User: How does a nanobody grip a largely helical site where leucines and alanines lie among charged side chains? It has to cover the greasy patch without stranding the charges. The target is a putative PIN-family toxin from an Alphaproteobacteria toxin-antitoxin system.

Target: MKVVIDTNIFVSAIMNADGAPRQVIRLCLEERLVPLISNALFAEYEDVCGRDTLFDDRFISKEERTALLDAFLSSCLWIPIYYLWRPNLRDEGDNHLVELAVGGGASALITANKRDFAQAELLFPQLEIHTAGEFLIRRKL

Starting nanobody: QVQLVETGGGLVQPGGSLRLSCTASGFTGRIKFGTWYRQAPGKQRELVAVIAVVNGRTNYTDSVRGRFTISRDNTKNMVYLQMNSLKPEDTAVYYCNVQLSRSWGQGTQVTVSS

A model of the two together, with the target as the first chain:
Amino acid sequence: MKVVIDTNIFVSAIMNADGAPRQVIRLCLEERLVPLISNALFAEYEDVCGRDTLFDDRFISKEERTALLDAFLSSCLWIPIYYLWRPNLRDEGDNHLVELAVGGGASALITANKRDFAQAELLFPQLEIHTAGEFLIRRKL
Amino acid sequence: QVQLVETGGGLVQPGGSLRLSCTASGFTGRIKFGTWYRQAPGKQRELVAVIAVVNGRTNYTDSVRGRFTISRDNTKNMVYLQMNSLKPEDTAVYYCNVQLSRSWGQGTQVTVSS
């Protein structure tokens, strides 16, 4: 199953060993989910994971999260994104996630903040937009 | 379910060497992310070493850097820990984990004593 995973899910997965975000990342490492990635999302992952103030070393050290990001990115399917098509969202910062999900044929976009994508749900009703917990429940994962 | 089995522990003298093995089963695909932890009596489990298989990136807690080496066999679902120049403070039960598995093995005891 192809999915797009917002960076806030990866951060949450690092910070809670027993949470739904961690389970989503685990399914990607186990090749049960196929996370899509674009150049824009890759740049966001590198930027966010490099911000030491977002993380508590009691849960996962900097050494571990750096290696984990490399392993996660190795599981991703790279999608070239062309500017010939745009989802026309109000928040330009979120357009690239929807572009990736639609352009790459993802079944779901997984994010901690569904409200940022309310217009995408109207434009693309076949694209499921869920929190990690909702996704796991709906897909019986 | 993922099942993890650690082997290779034992009693060694200070300065000795051991090679730990981690056999992973019960999942599809190949190991992409592997870790070794250790737990001494009365202490919390702590990181020893980590490997990202795709690029061979390894890292170590400071107390073992230069003495321990984590590796993976590309043809097997196994992760290894080569431990050299062992010290009494390395005495602990050693656990592996792969793919962020929520399952743990029983671990393997390493005892460094004269």
């Amino acid at each position: 199953m192809k999915v797009v995973i917002d960076t806030n899910i990866f951060v949450s997965a690092i910070m809670n060993a027993d949470g739904a975000p961690r389970q989503v990342i685990r399914l990607c490492l186990e090749e049960r989910l196929v996370p899509l990635i674009s150049n824009a999302l890759f740049a966001e992952y590198e930027d966010v994971c490099g911000r030491d103030t977002l993380f508590d070393d009691r849960f996962i050290s900097k050494e571990e999260r750096t290696a984990l990001l490399d392993a996660f990115l190795s599981s991703c399917l790279w999608i070239p994104i062309y500017y010939l098509w745009r989802p026309n969202l109000r928040d330009e910062g979120d357009n690239h996630l929807v572009e990736l999900a639609v352009g790459g044929g993802a079944s779901a976009l997984i994010t901690a903040n569904k409200r940022d994508f309310a217009q995408a749900e109207l434009l693309f009703p076949q694209l499921e937009i869920h929190t990690a917990g909702e996704f796991l429940i709906r897909r019986k994962l | 379910q993922v099942q993890l089995v650690e082997t290779g522990g034992g009693l060694v003298q200070p300065g000795g060497s051991l090679r730990l093995s981690c056999t992973a089963s019960g999942f599809t695909g190949r190991i992409k992310f592997g870790t070794w932890y250790r737990q001494a009596p009365g202490k919390q489990r702590e990181l020893v070493a980590v490997i990202a298989v795709v690029n061979g990136r390894t890292n170590y807690t400071d107390s073992v850097r230069g003495r321990f080496t984590i590796s993976r066999d590309n043809t097997k679902n196994m992760v290894y820990l080569q431990m050299n120049s062992l010290k009494p403070e390395d005495t602990a039960v050693y656990y592996c984990n792969v793919q962020l598995s929520r399952s743990w093995g029983q671990g393997t005891q390493v005892t460094v004593s004269s």

Reply: Burying nonpolar surface is generally favorable, but polar groups that lose their water need new partners. All structures and outcomes here are predictions, not measurements. Numbering runs sequentially along each chain, and each mutant is compared with the reference, the best design so far.

User: What does A52L+L100F do?

Reply: It is predicted to destabilize the complex severely. In the reference, binder Ala52 in CDR2 rests on target Ala67, while Leu100 in CDR3 nestles among target Arg22, Leu29 and Leu68. The mutant has no reliable placement. Crowding is plausible, but neither swap can be singled out.

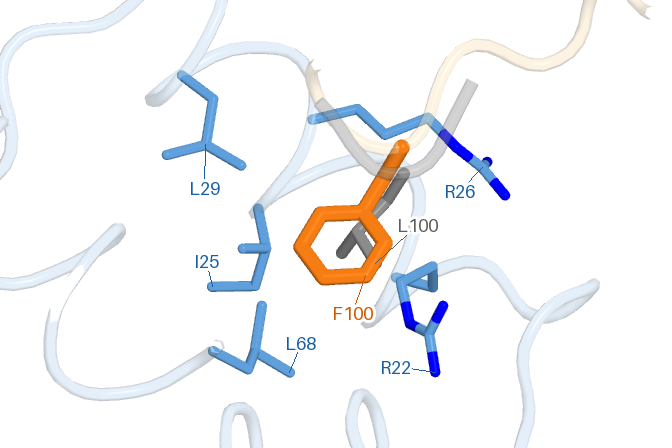
L100F, with the old side chain gray, the new one orange, and target Arg22, Ile25, Arg26, Leu29 and Leu68 blue. These views use one predicted model apiece and draw its polar contacts as dashes; the description keeps to bonds found in a majority of the models.

User: And F33R, in CDR1?

Reply: Affinity is expected to fall sharply. Binder Phe33 covers target Ala67, Leu68 and Ala71, and with arginine no dependable pose emerges. This nonpolar patch probably accommodates a charge poorly.

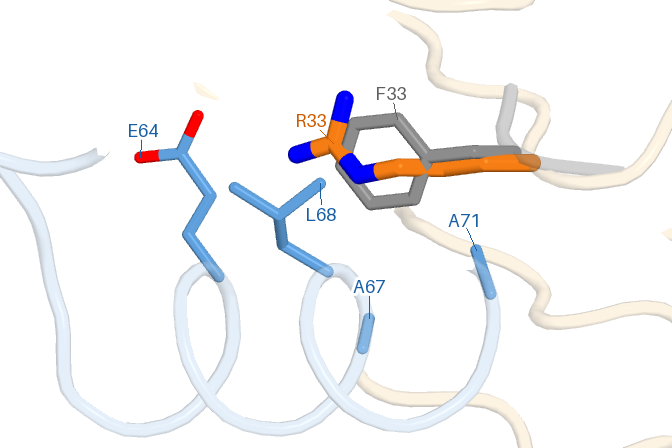
F33R beside target Glu64, Ala67, Leu68 and Ala71.

User: How about R30F+R57F?

Reply: The modelled interface deteriorates. Binder position 30 only grazes target Glu31 either way. In CDR2, Phe57 lies against target Thr66 and Ala67 but gives up arginine's salt bridge to target Asp70, the likelier cost.

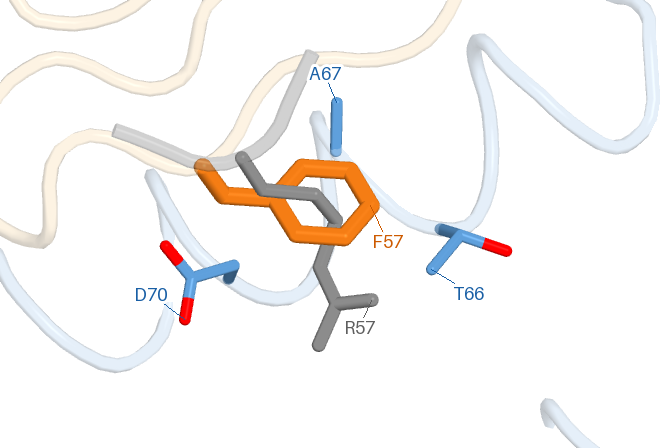
R57F near target Thr66, Ala67 and Asp70.

User: What happens with F33Y?

Reply: This swap is predicted to stabilize the complex, and the mutant becomes the reference. Tyrosine keeps the ring's nonpolar contacts and adds a hydrogen bond to the backbone of target Glu64, which probably helps anchor it. Binder Arg57 also reaches target Ala67, and binder Asn59 bonds to the backbone of target Glu63.

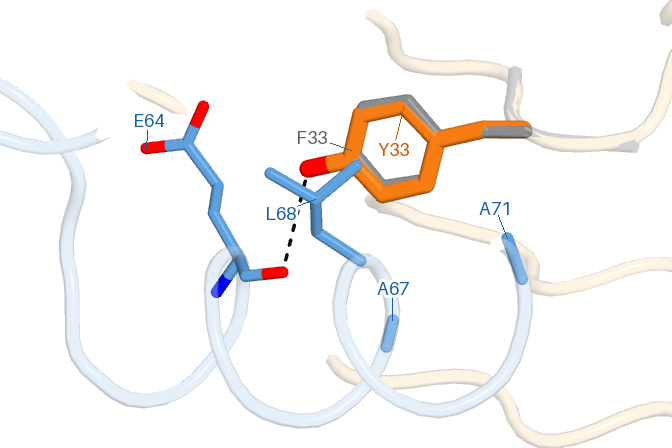
F33Y with target Glu64, Ala67, Leu68 and Ala71.

User: What about Y33F+R102D?

Reply: The pair is expected to reduce affinity. Reverting to phenylalanine undoes the contacts just gained. In CDR3, Asp102 still touches target Arg26 and removes the meeting of two positive charges, but any benefit seems too small to compensate.

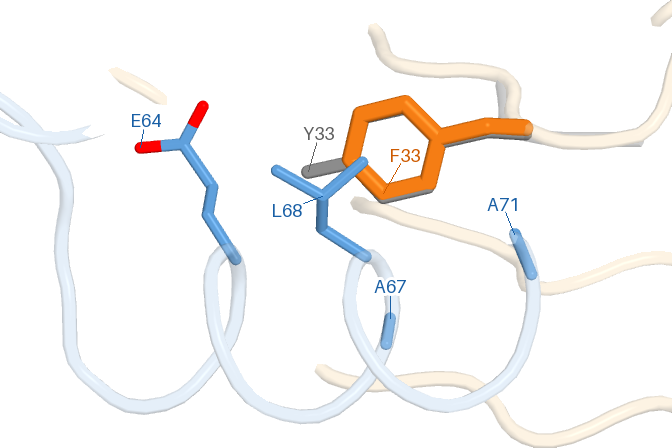
Y33F facing target Glu64, Ala67, Leu68 and Ala71.

User: And Y33V+N55V?

Reply: The modelled interface deteriorates badly. Binder Val33 retains target Leu68 and Ala71 but loses Ala67 and the backbone hydrogen bond. In CDR2, Val55 touches target Asp70 without asparagine's hydrogen bond. Either swap could be responsible.

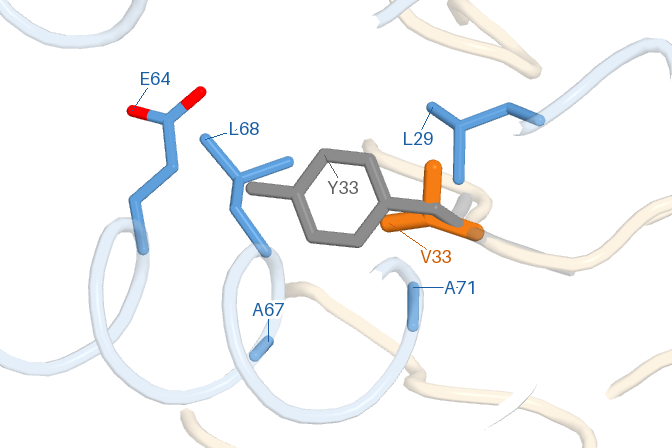
Y33V amid target Leu29, Glu64, Ala67, Leu68 and Ala71.

User: What does S101D do?

Reply: It is predicted to destabilize the complex strongly. Serine and aspartate alike only brush target Arg26 from CDR3, so the local contacts don't explain this. Farther away, binder Val50, Asn55 and Arg57 lose some packing, perhaps because the nanobody shifts.

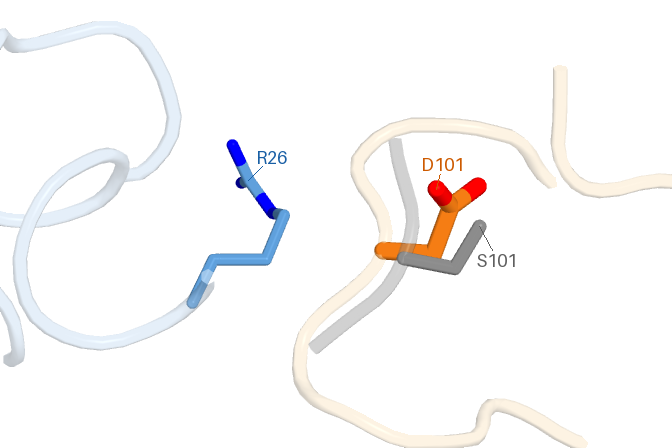
S101D next to target Arg26.

User: How does K32Y+S101E fare?

Reply: Expected affinity drops steeply. In the reference, Lys32 of CDR1 forms a salt bridge with target Glu31 and a hydrogen bond with target Ser75. The mutant cannot be positioned with confidence. Given S101D, the acid at binder position 101 is a suspect.

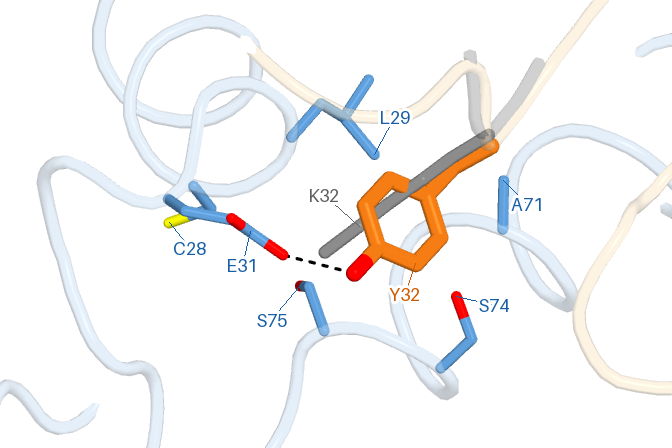
K32Y near target Leu29, Glu31, Ser74 and Ser75.

User: And V50A+L100F?

Reply: This mutant is predicted to be far less stable as a complex. Shortening Val50 in CDR2 gives up contact with target Glu64 and Ala67. Binder Phe100 keeps its backbone hydrogen bond to target Arg26 but trades target Leu29 for Ile25. Both changes may loosen the fit.

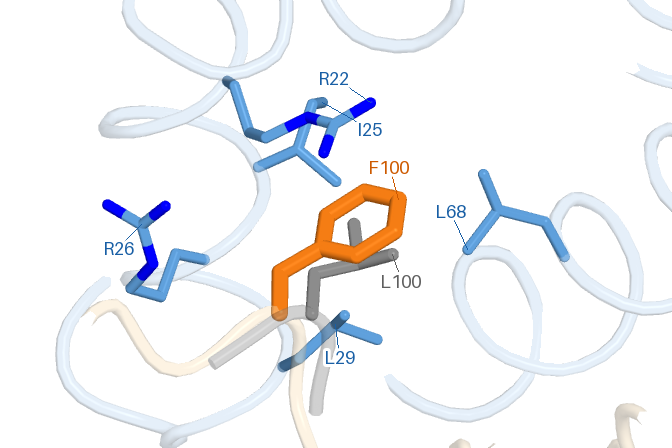
L100F among target Arg22, Ile25, Arg26, Leu29 and Leu68.

User: What about R57L+L100F?

Reply: The modelled interface again deteriorates greatly. Binder Leu57 stays against target Ala67 and Asp70 but cannot form the salt bridge, and binder Phe100 loses target Leu29. Phenylalanine looks ill suited here, although it always comes with another swap.

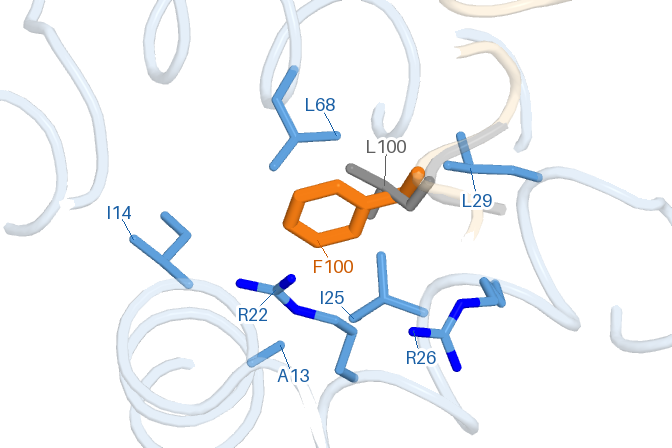
L100F with surrounding target residues, including Arg22, Arg26, Leu29 and Leu68.

User: What comes of Y33W+Q99L?

Reply: A large reduction in affinity is expected. Binder Trp33 covers the same nonpolar patch and Leu99 in CDR3 still touches target Leu29, but the hydrogen bonds to the target backbone at Glu64 and Leu29 vanish. So do those from binder Lys32 and Asn55. Packing apparently cannot replace these polar links.

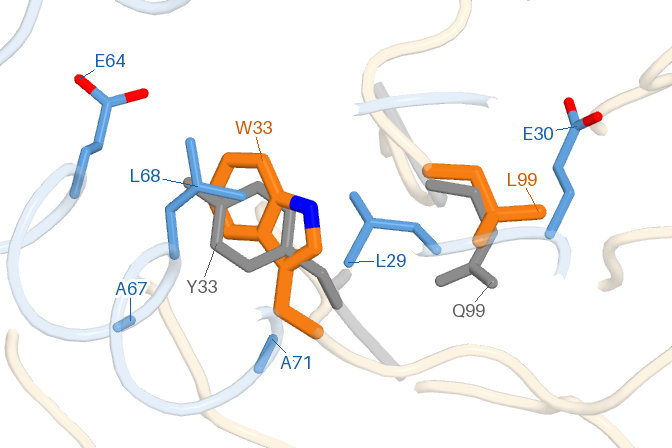
Y33W+Q99L alongside target Leu29, Glu64, Ala67, Leu68 and Ala71.

User: And R102E?

Reply: It is predicted to destabilize the complex. Binder Arg102 sits close to the like charge of target Arg26, and glutamate turns that pairing into a salt bridge. This looks favorable, so the contacts leave the result unexplained.

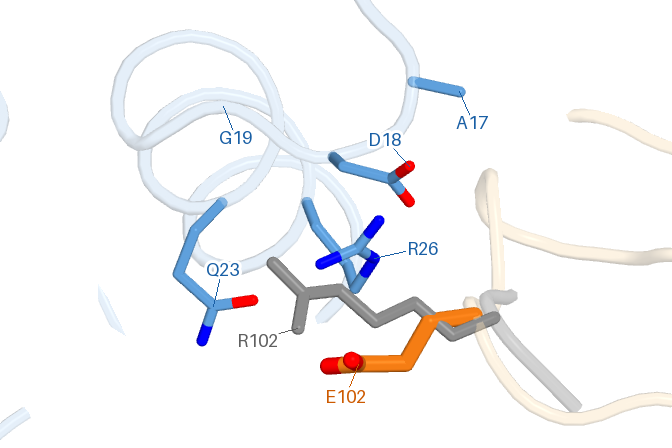
R102E near target Asp18, Gln23 and Arg26.

User: How about A52V?

Reply: The modelled interface deteriorates sharply. Where alanine touches target Ala67, valine also reaches Asp70 and Ala71, yet binder Val50, Asn55 and Arg57 all lose packing. The branched side chain may prop its neighbors away from the helix, which would also fit the mutant containing A52L.

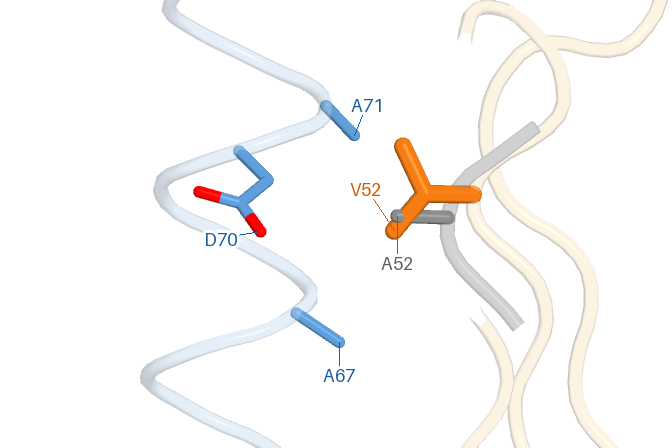
A52V against target Ala67, Asp70 and Ala71.

User: What does K32Y+Q99N do?

Reply: Together the swaps are expected to enhance affinity, and both join F33Y in the reference. Binder Tyr32 replaces the salt bridge to target Glu31 with a hydrogen bond, and lies along target Ser74 and Ser75 instead of bonding to Ser75. Binder Asn99 touches target Leu29 without glutamine's backbone bond. Elsewhere, binder Ala52 gains target Asp70 and Ala71, binder Arg102 bonds to target Gln23, and framework Tyr37 loses packing against target Glu64. Neither swap earns sole credit, but the result strengthens the earlier suspicion of S101E.

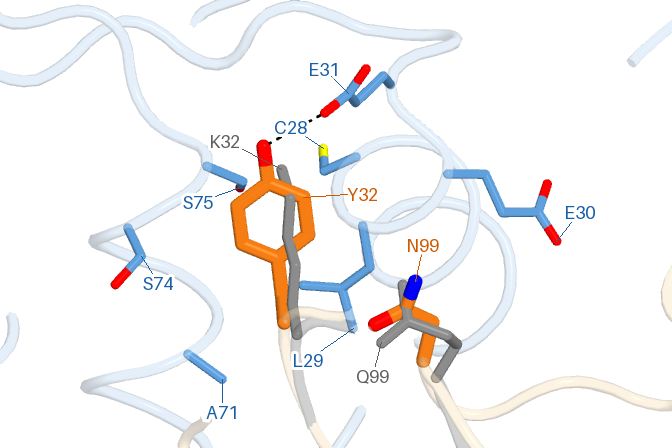
K32Y+Q99N with target Leu29, Glu31, Ser74 and Ser75.

User: And V50N+N55H?

Reply: The modelled interface improves, making this mutant the reference. Binder Val50 by now only skims target Ala67, whereas asparagine meets target Glu64 and hydrogen-bonds to its backbone. Binder His55 preserves the packing and hydrogen bond with target Asp70, while binder Tyr33 slips off target Ala67. The new backbone bond may explain the gain, though the swaps are not separated.

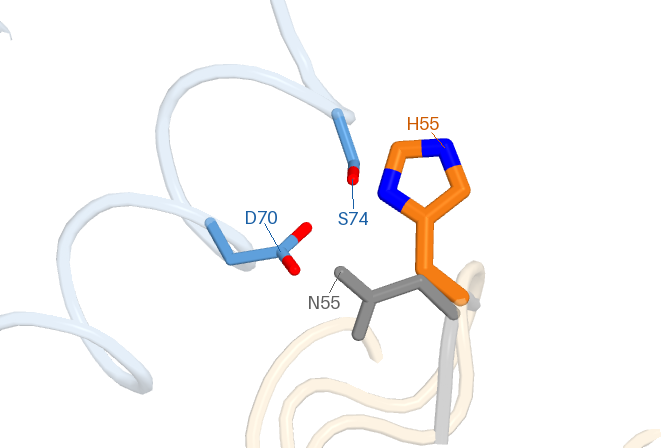
N55H beside target Asp70 and Ser74.

User: Which design is best overall?

Reply: That one, carrying K32Y+F33Y+V50N+N55H+Q99N. It is predicted to form a far more stable complex than the starting nanobody, with a confidently modelled interface.

Its sequence: QVQLVETGGGLVQPGGSLRLSCTASGFTGRIYYGTWYRQAPGKQRELVANIAVVHGRTNYTDSVRGRFTISRDNTKNMVYLQMNSLKPEDTAVYYCNVNLSRSWGQGTQVTVSS

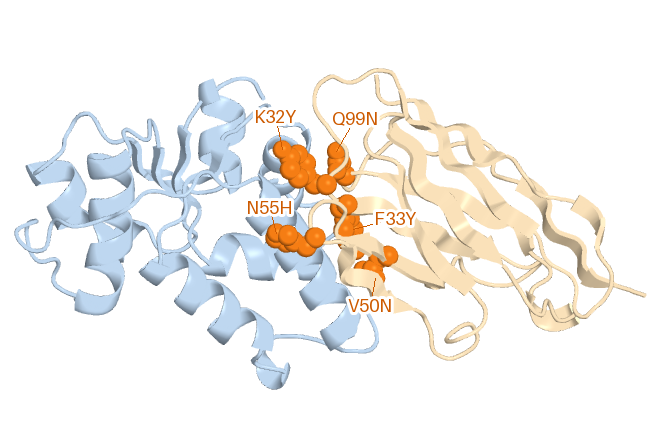
The whole final complex, with the target pale blue, the binder pale orange and side chains that differ from the start as orange spheres.

User: What does this target want from a binder?

Reply: The predictions favor a closely fitted nonpolar center: binder Tyr33 on target Leu68 and Ala71, binder Leu100 among target Arg22, Leu29 and Leu68, and a small alanine at binder position 52 against the helix. Tyrosine is the preferred residue tried at 33, although its hydrogen bond is absent from the final model.

Around that center they favor polar partners. Binder Tyr32 bonds to target Glu31, while binder His55 and the positive Arg57 hold target Asp70. In the final model, binder Asn50 and Asn99 bond to the target backbone at Glu64 and Leu29, respectively.

In the binder, they disfavor arginine at 33, extra bulk at 52, and acids at 101 or 102, even with a target arginine nearby. Less certainly, because the evidence comes from paired swaps, they also disfavor phenylalanine at 100 and purely hydrophobic replacements at 55, 57 and 99.